Mutations at the interface of an antibody Fv and a FAS1-like dehydratase domain

The target, a bacterial FAS1-like dehydratase domain-containing protein, has the sequence: MAKKLLVYDELEVGRKFKPATYTLTKETIGKYAEAVEDRNPLYLDEAQAKNSAFKGLISHPTTAAIYSLASIMTEGEMPPGGIHAKQFFEFHTPARPGDALTTTATVVDKYIKREKKYVVFETTTVNQKGEKIVTGKMTAIIPQ

The starting antibody Fv has the sequences: VH: QVQLQQSGAELVKPGASVKLSCKASGYTFTDYFINWVRQRPEQGLEWIGWILPEYSFPQYNEKFKGKATLTTDTSSSTAYMQLSRLTSEDSAVYFCARKYYNEALDYWGQGTLVTVSA VL: DIVMTQSPATLSVTPGDRVSLSCRASQSIRGKLHWYQQKSHESPRLLIKYASTLQSGIPSRFSGSGSGSDFTLSINSVEPEDVGVYYCQNIYGMPPTFGAGTKLELK

Here is the predicted structure of the unmutated complex.
């Protein structure tokens, strides 16, 4: 079944997206750290991480790119020609192996600039304890 | 003033279900998680789960999965907990309490007594 | 689950006493602990956040200390209104578990 595409005219300001949960694993953390070539022991070495201020493994901060879009993606995919133009993250509590990370999203702005259709989303991700992990602001170009 | 007003006491038979309510006032209901806590006689406090009210999206203590179902109705600023397949071990006072993200449970409802008796 | 062990189970006091209530976690919880007070026929009331941060509106005679796995709630001069049960809550692990409580009563 073909997935629905995001459509600019359907993304009204104030539109809220269904929550989506991403389960973060030690394997995912390691694979992401390898992929971005950041071998910090906090992401890879449980013994060293336990002796750190974090008292255990944590996820690389930019792993948020994987799970911060989950809520939006439950309702549609980027259409052909769509662009992920800007991304801001504000990090609060580190994500850890075994966390169930729930992200919510809201459309907060939309505008046309130089004939391109921009949509701005704000996202919030919490862990299974309800602790705030990351908030984000993502700007996309969504062609009709 | 922040207030969480809970529904009245319930007397039910084993095997039945009950739906408890928690009506919020004095704050923006959708800005806070609603948590549910059980207090059995002489056994202290047990966390049941929390719910994101805007989305009616819950997270449960594994111990209570299948026993408790959390929902919300944002139009009435009310959180609900349904308890199913009740046994005498479910006889307790049930509290709702609000929580802002990394904060603590700062305001609690008055509690609802559930008594399961043959 | 992380087990929270509170001691003593009951503490009998005279107004004016300095008292300490103990809470020990089965593993380190890094100061991720809250304290609540529950008076007879009432709901719990938040006293202390993150082991040592006094909640707004709570009298300054209450204080909390500790880190790792050993925590203490102190009352530097007990008043009659302090009678009740005191619960610690682990917020490091999932589920956030409570201790069994310490009952504070008057002699």
């Amino acid at each position: 079944m073909a997935k629905k595409l995001l459509v600019y005219d359907e993304l009204e300001v104030g539109r809220k997206f269904k929550p989506a949960t991403y389960t973060l694993t030690k394997e995912t953390i390691g694979k992401y750290a390898e992929a971005v070539e950041d071998r910090n022991p906090l992401y890879l070495d449980e013994a060293q991480a336990k002796n750190s201020a974090f008292k255990g493994l944590i996820s690389h901060p930019t792993t948020a790119a994987i799970y911060s879009l989950a809520s939006i993606m439950t309702e549609g995919e980027m259409p052909p020609g769509g662009i992920h133009a800007k991304q801001f993250f504000e990090f609060h509590t580190p994500a850890r192996p075994g966390d169930a990370l729930t992200t919510t999203a809201t459309v907060v702005d939309k505008y046309i600039k130089r004939e391109k259709k921009y949509v701005v989303f704000e996202t919030t991700t919490v862990n299974q304890k309800g602790e705030k992990i990351v908030t984000g602001k993502m700007t996309a170009i969504i062609p009709q | 003033q922040v207030q969480l007003q809970q529904s009245g006491a319930e007397l039910v038979k084993p095997g039945a279900s009950v739906k408890l309510s928690c009506k919020a006032s004095g704050y923006t209901f959708t800005d806070y998680f609603i948590n549910w806590v059980r207090q059995r006689p002489e056994q202290g406090l047990e966390w049941i789960g929390w719910i994101l009210p805007e989305y009616s999206f819950p997270q449960y203590n594994e111990k209570f999965k299948g026993k408790a179902t959390l929902t919300t109705d944002t139009s009435s600023s009310t959180a609900y907990m349904q308890l199913s397949r009740l046994t005498s071990e479910d006889s307790a006072v049930y509290f709702c309490a609000r929580k802002y993200y990394n904060e603590a449970l700062d305001y609690w409802g008055q509690g609802t007594l559930v008594t399961v008796s043959a | 689950d992380i087990v929270m062990t509170q001691s003593p189970a009951t503490l009998s006091v005279t107004p004016g006493d300095r008292v300490s209530l103990s809470c020990r976690a089965s593993q380190s919880i890094r100061g991720k602990l809250h304290w609540y007070q529950q008076k007879s026929h009432e709901s719990p009331r938040l006293l202390i956040k993150y082991a040592s941060t006094l909640q707004s509106g709570i009298p300054s005679r209450f204080s909390g200390s500790g880190s790792g796995s050993d925590f203490t709630l102190s009352i530097n001069s007990v008043e009659p209104e302090d009678v009740g049960v005191y619960y610690c809550q682990n917020i490091y692990g999932m589920p956030p578990t409570f201790g069994a409580g310490t009952k504070l009563e008057l002699k």

Numbering is sequential along each chain. The site combines strand residues of the target, including Thr21, Ala100, Thr102, Thr104 and Val126, with lysine-rich loops. In the starting design, both antibody chains meet the target loop from Gln128 to Lys132, while CDR-H2 also covers target Lys16 and Pro19. All structures and outcomes described here are computational predictions, untested by experiment.

1. Binding after the heavy-chain mutations F33N, Y55L and Y101I is predicted to be far weaker. In the starting design, Phe33 rests on target Gly130, Tyr55 on target Pro19 and Thr104, and Tyr101 on target Val126 and Lys132. The variant cannot be placed reliably. Smaller side chains probably cover these surfaces less well than rings, although no single mutation can be blamed.

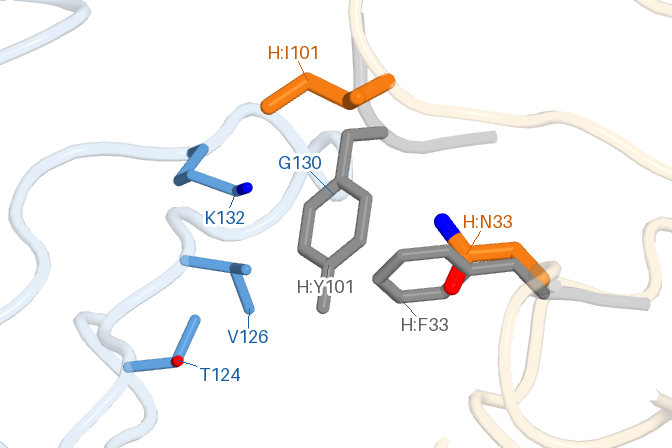
Heavy-chain Y101I and F33N are overlaid on the earlier pose, with old side chains gray, new ones orange, and target Val126, Gly130 and Lys132 blue. In every panel, a dashed line is a polar contact in that particular model; the text counts only contacts that most of the models share.

2. When introduced into the starting design, heavy-chain N102L greatly impairs predicted binding. Asn102, in CDR-H3, lies against target Glu131 and hydrogen-bonds to target Thr93 and the backbone of target Lys132. Leucine is similar in size but has no polar side-chain group, which plausibly explains why no dependable complex emerges.

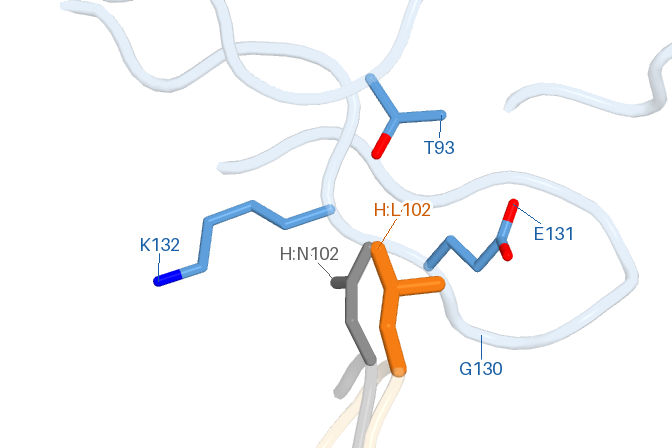
Heavy-chain N102L is overlaid on the earlier pose beside target Thr93, Glu131 and Lys132.

3. With heavy-chain F33N, E54L and N102L and light-chain R30S, the modelled complex seems far more loosely bound, and its arrangement is uncertain. Leucine cannot reproduce the salt bridge from heavy-chain Glu54 to target Lys16, and serine lacks the reach of light-chain Arg30, which touches target Lys55 and bonds to the backbone of target Ala53. Since N102L is already damaging alone, the cost of the other mutations is unknown.

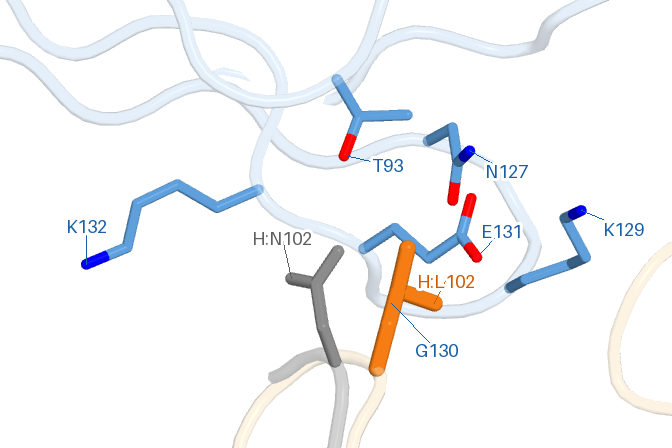
Heavy-chain N102L is superimposed on the earlier pose near target Thr93, Gly130, Glu131 and Lys132.

4. For the light-chain Y92F variant, we expect binding to be far weaker than that of the current lead, still the starting design. Tyr92, in CDR-L3, hydrogen-bonds to target Lys129 through the backbone, an interaction that removing the ring hydroxyl should spare. The variant nevertheless has no well-defined binding mode, and the contacts do not explain why.

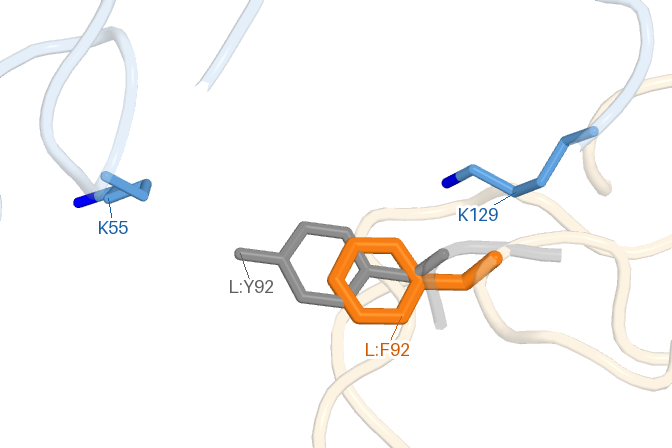
Light-chain Y92F is shown with target Lys55 and Lys129.

5. Heavy-chain Q59W is predicted to make the antibody bind the target far better. Gln59, in CDR-H2, only grazes target Gln128, whereas tryptophan lies against target Thr21, Ala100 and Gln128. The broad indole appears to extend the interface over small strand residues that glutamine leaves uncovered. This variant becomes the current lead.

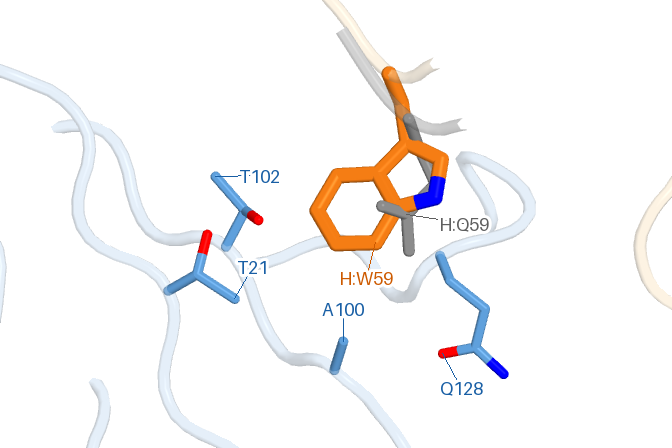
Heavy-chain Q59W is shown with target Thr21, Ala100, Thr102 and Gln128.

6. Binding after heavy-chain Y101F and N102D and light-chain R30G is predicted to be weaker. Heavy-chain Phe101 retains the contacts with target Val126 and Lys132, but light-chain Gly30 gives up target Lys55. Heavy-chain Asp102 loses the asparagine's hydrogen bonds and brings a negative charge close to target Glu131. That mismatch is a likely contributor, though it is not tested alone, and the current lead stands.

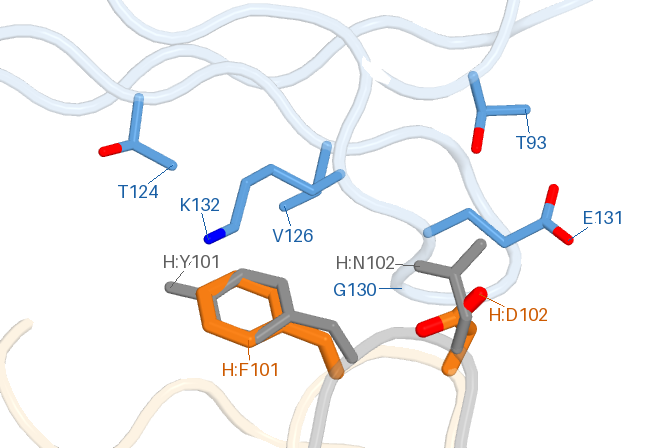
Heavy-chain Y101F and N102D are shown with target Thr93, Val126, Glu131 and Lys132.

7. When introduced into the current lead, heavy-chain Y55R, F57V and W59T and light-chain M94R severely impair predicted binding. The replaced CDR-H2 rings cover a surface that includes target Pro19, Thr21, Thr102 and Thr104, while the methionine touches target Gln128 and Lys129. No reliable placement is found for the variant. Lost aromatic packing may be compounded by arginines at positions facing target Lys16 and Lys129.

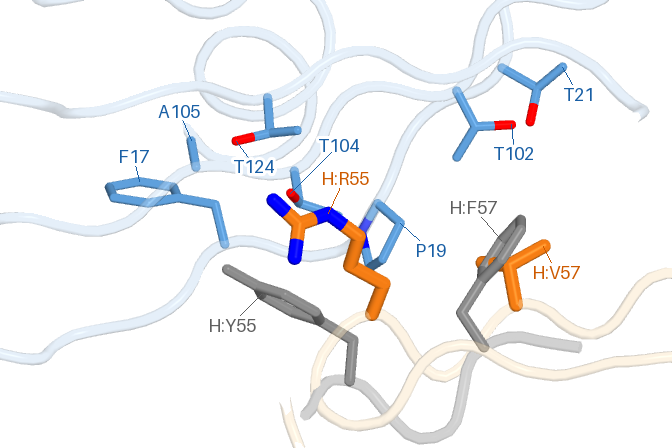
Heavy-chain Y55R and F57V are overlaid on the earlier pose near target Pro19, Thr102 and Thr104.

8. With heavy-chain W50N and K99L and light-chain R30W, the modelled complex seems much more loosely bound. In the current lead, heavy-chain Trp50 sits on target Gly130 and hydrogen-bonds to the backbone of target Gln128. Heavy-chain Lys99 only brushes target Lys129, and light-chain Arg30 leans on target Lys55. Losing the indole is a plausible cause, but the variant's geometry is unresolved and the mutations cannot be separated.

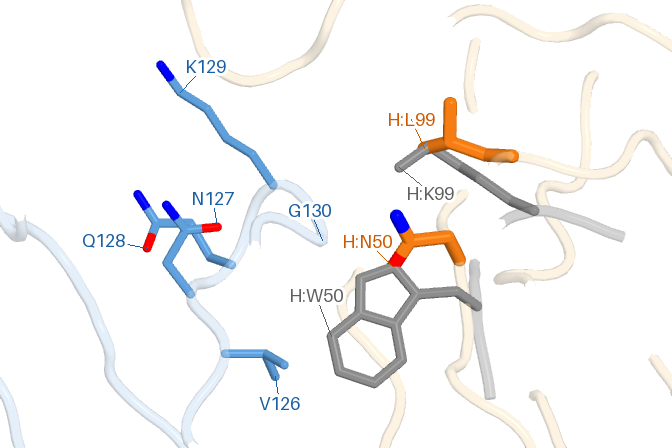
Heavy-chain W50N and K99L are shown with target Gln128, Lys129 and Gly130.

9. For the variant carrying heavy-chain F57Y, Y100E, Y101F and N102D, we expect far weaker binding than the current lead's. Phe57 contacts target Pro19 and Thr102, while Tyr100 scarcely reaches target Lys132. The other mutations recur from variant 6, but here no trustworthy complex results. Additional acidic residues in CDR-H3 may be poorly tolerated near target Glu131, especially without the asparagine's hydrogen bonds.

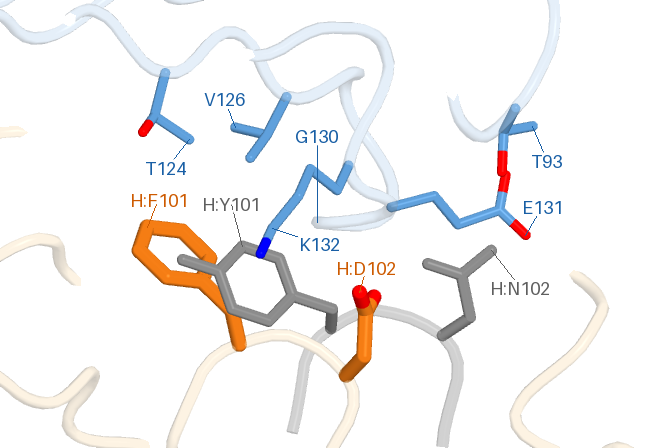
Heavy-chain Y101F and N102D appear beside target Thr93, Val126, Glu131 and Lys132.

10. Heavy-chain P53V and Y55W with light-chain M94Y are predicted to make the antibody bind better. Heavy-chain Trp55 keeps the tyrosine's contacts with target Lys16, Pro19 and Thr104 but loses its hydrogen bond to target Thr106. Heavy-chain position 53 makes no consistent contact before or after, and light-chain Tyr94, like the methionine, meets target Gln128 and Lys129. Nearby, light-chain Ile91 gains a backbone hydrogen bond to target Lys129, and light-chain Lys32 no longer crowds that lysine's charge. Either the larger side chains or these adjustments could account for the gain. All three mutations are carried forward.

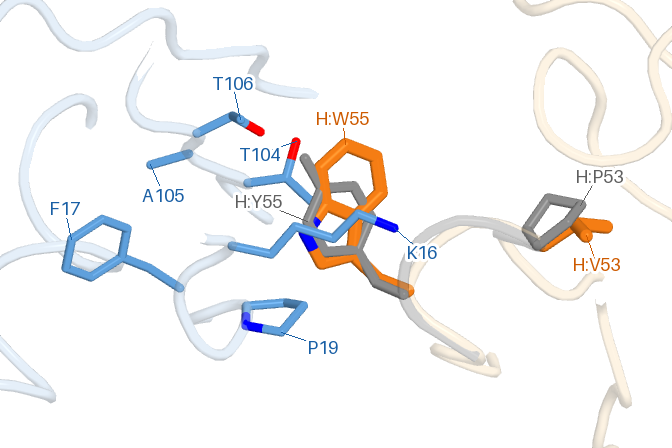
Heavy-chain Y55W and P53V are shown with target Lys16, Pro19, Thr104 and Thr106.

11. Binding after light-chain I29W, R30G, K32D and Y92W is predicted to be stronger. Trp92 preserves the backbone bond to target Lys129 and adds packing against target Lys55 and Arg96. Gly30 gives up the arginine's backbone bond to target Phe54 and most of its packing, but also removes a positive charge near target Arg96. Asp32 loses a marginal contact with target Glu131, and position 29 still makes no lasting contact. Reduced positive charge may suit this basic patch, although the credit cannot be apportioned. The variant becomes the current lead.

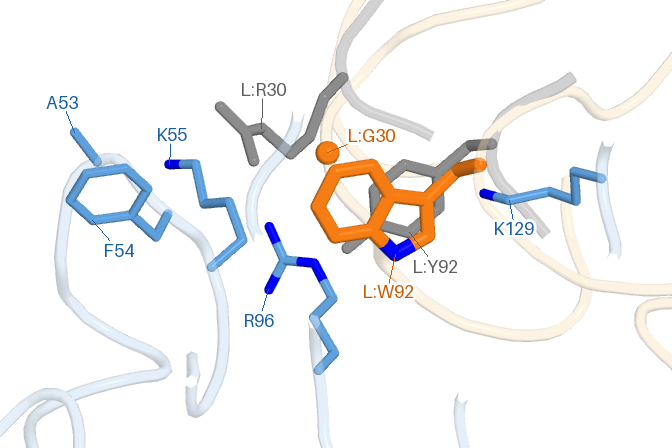
Light-chain Y92W and R30G are shown with target Phe54, Lys55, Arg96 and Lys129.

12. When introduced together, heavy-chain W55Y, F57H and W59Q and light-chain W92Y impair predicted binding. In the heavy chain, Tyr55 regains its bond to target Thr106 and His57 still touches target Pro19 and Thr102, but Gln59 abandons target Thr21 and Ala100. Light-chain Tyr92 loses the packing against target Lys55 and Arg96. Given variant 5, W59Q probably contributes to the decline. The current lead is retained.

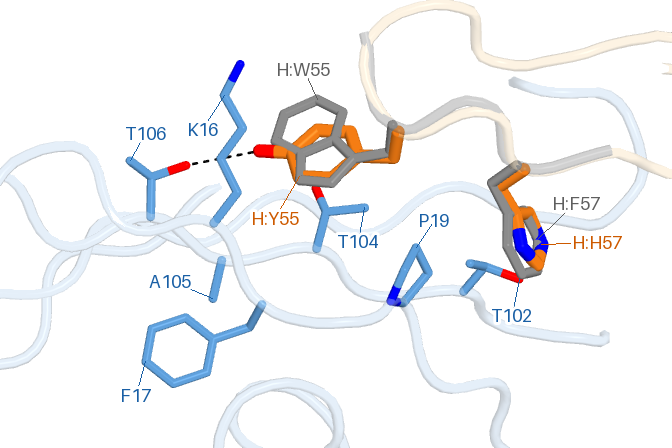
Heavy-chain W55Y and F57H are shown with target Pro19, Thr102, Thr104 and Thr106.

13. With light-chain W92L, the modelled complex seems about as tightly bound. Leucine keeps the backbone hydrogen bond to target Lys129 while losing the contacts with target Lys55 and Arg96, which suggests that this packing adds little. The mutation is not carried forward.

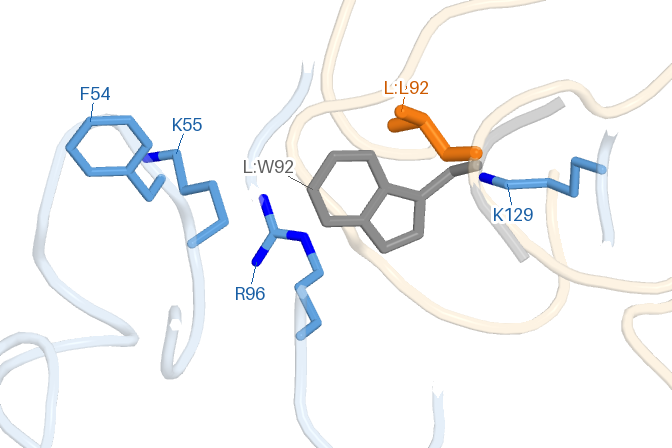
Light-chain W92L is shown with target Lys55, Arg96 and Lys129.

14. For the light-chain W92F variant, we expect binding on par with the current lead's, and tryptophan is kept. Again only the backbone bond to target Lys129 persists. Phenylalanine at this position is very costly in variant 4, so its effect appears to depend on the rest of the interface.

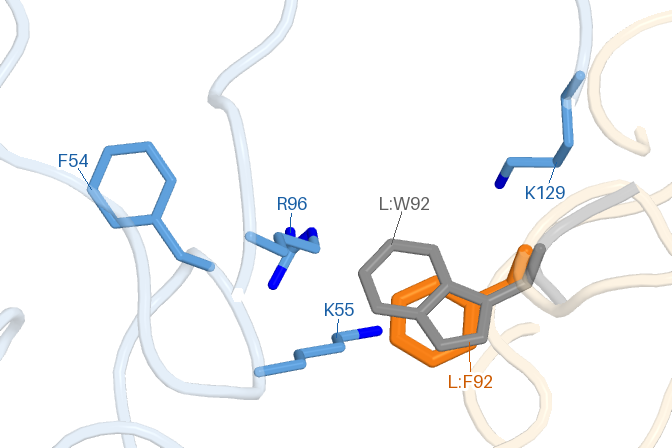
Light-chain W92F is shown with target Lys55, Arg96 and Lys129.

The best design overall is variant 11, which is predicted to bind far better than the starting Fv. It carries heavy-chain P53V, Y55W and Q59W and light-chain I29W, R30G, K32D, Y92W and M94Y.

Its sequences are: VH: QVQLQQSGAELVKPGASVKLSCKASGYTFTDYFINWVRQRPEQGLEWIGWILVEWSFPWYNEKFKGKATLTTDTSSSTAYMQLSRLTSEDSAVYFCARKYYNEALDYWGQGTLVTVSA VL: DIVMTQSPATLSVTPGDRVSLSCRASQSWGGDLHWYQQKSHESPRLLIKYASTLQSGIPSRFSGSGSGSDFTLSINSVEPEDVGVYYCQNIWGYPPTFGAGTKLELK

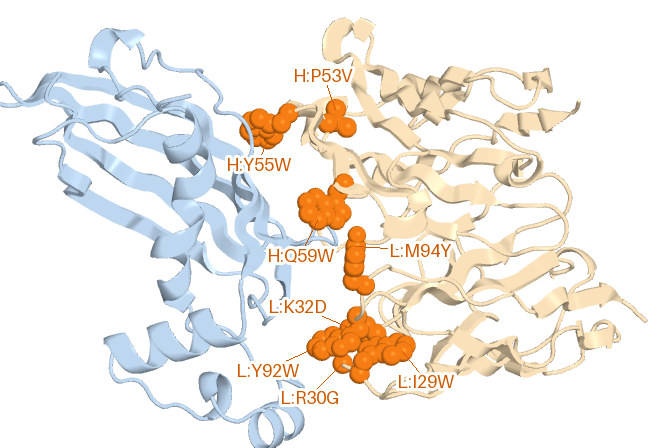
The final complex shows the target in pale blue and the antibody in pale orange, with side chains that differ from the start as orange spheres.

The predictions favor a binder that lays aromatic side chains across the target's strands and hydrogen-bonds to its Gln128 to Lys132 loop. The clearest preferences are in the heavy chain: tryptophan at position 59, over target Thr21 and Ala100, and asparagine at 102, beside target Thr93 and Glu131. Combined mutations give less direct support to heavy-chain Trp50, rings at heavy-chain 33, 55, 57 and 101, and light-chain Tyr94, while heavy-chain Glu54 retains its salt bridge to target Lys16. In the final background, light-chain position 92 accepts tryptophan, leucine or phenylalanine, and a less positive CDR-L1 may help. The predictions argue against leucine, and probably aspartate, at heavy-chain 102 and, more tentatively, against shrinking the heavy-chain aromatics or placing arginines opposite the target's lysines.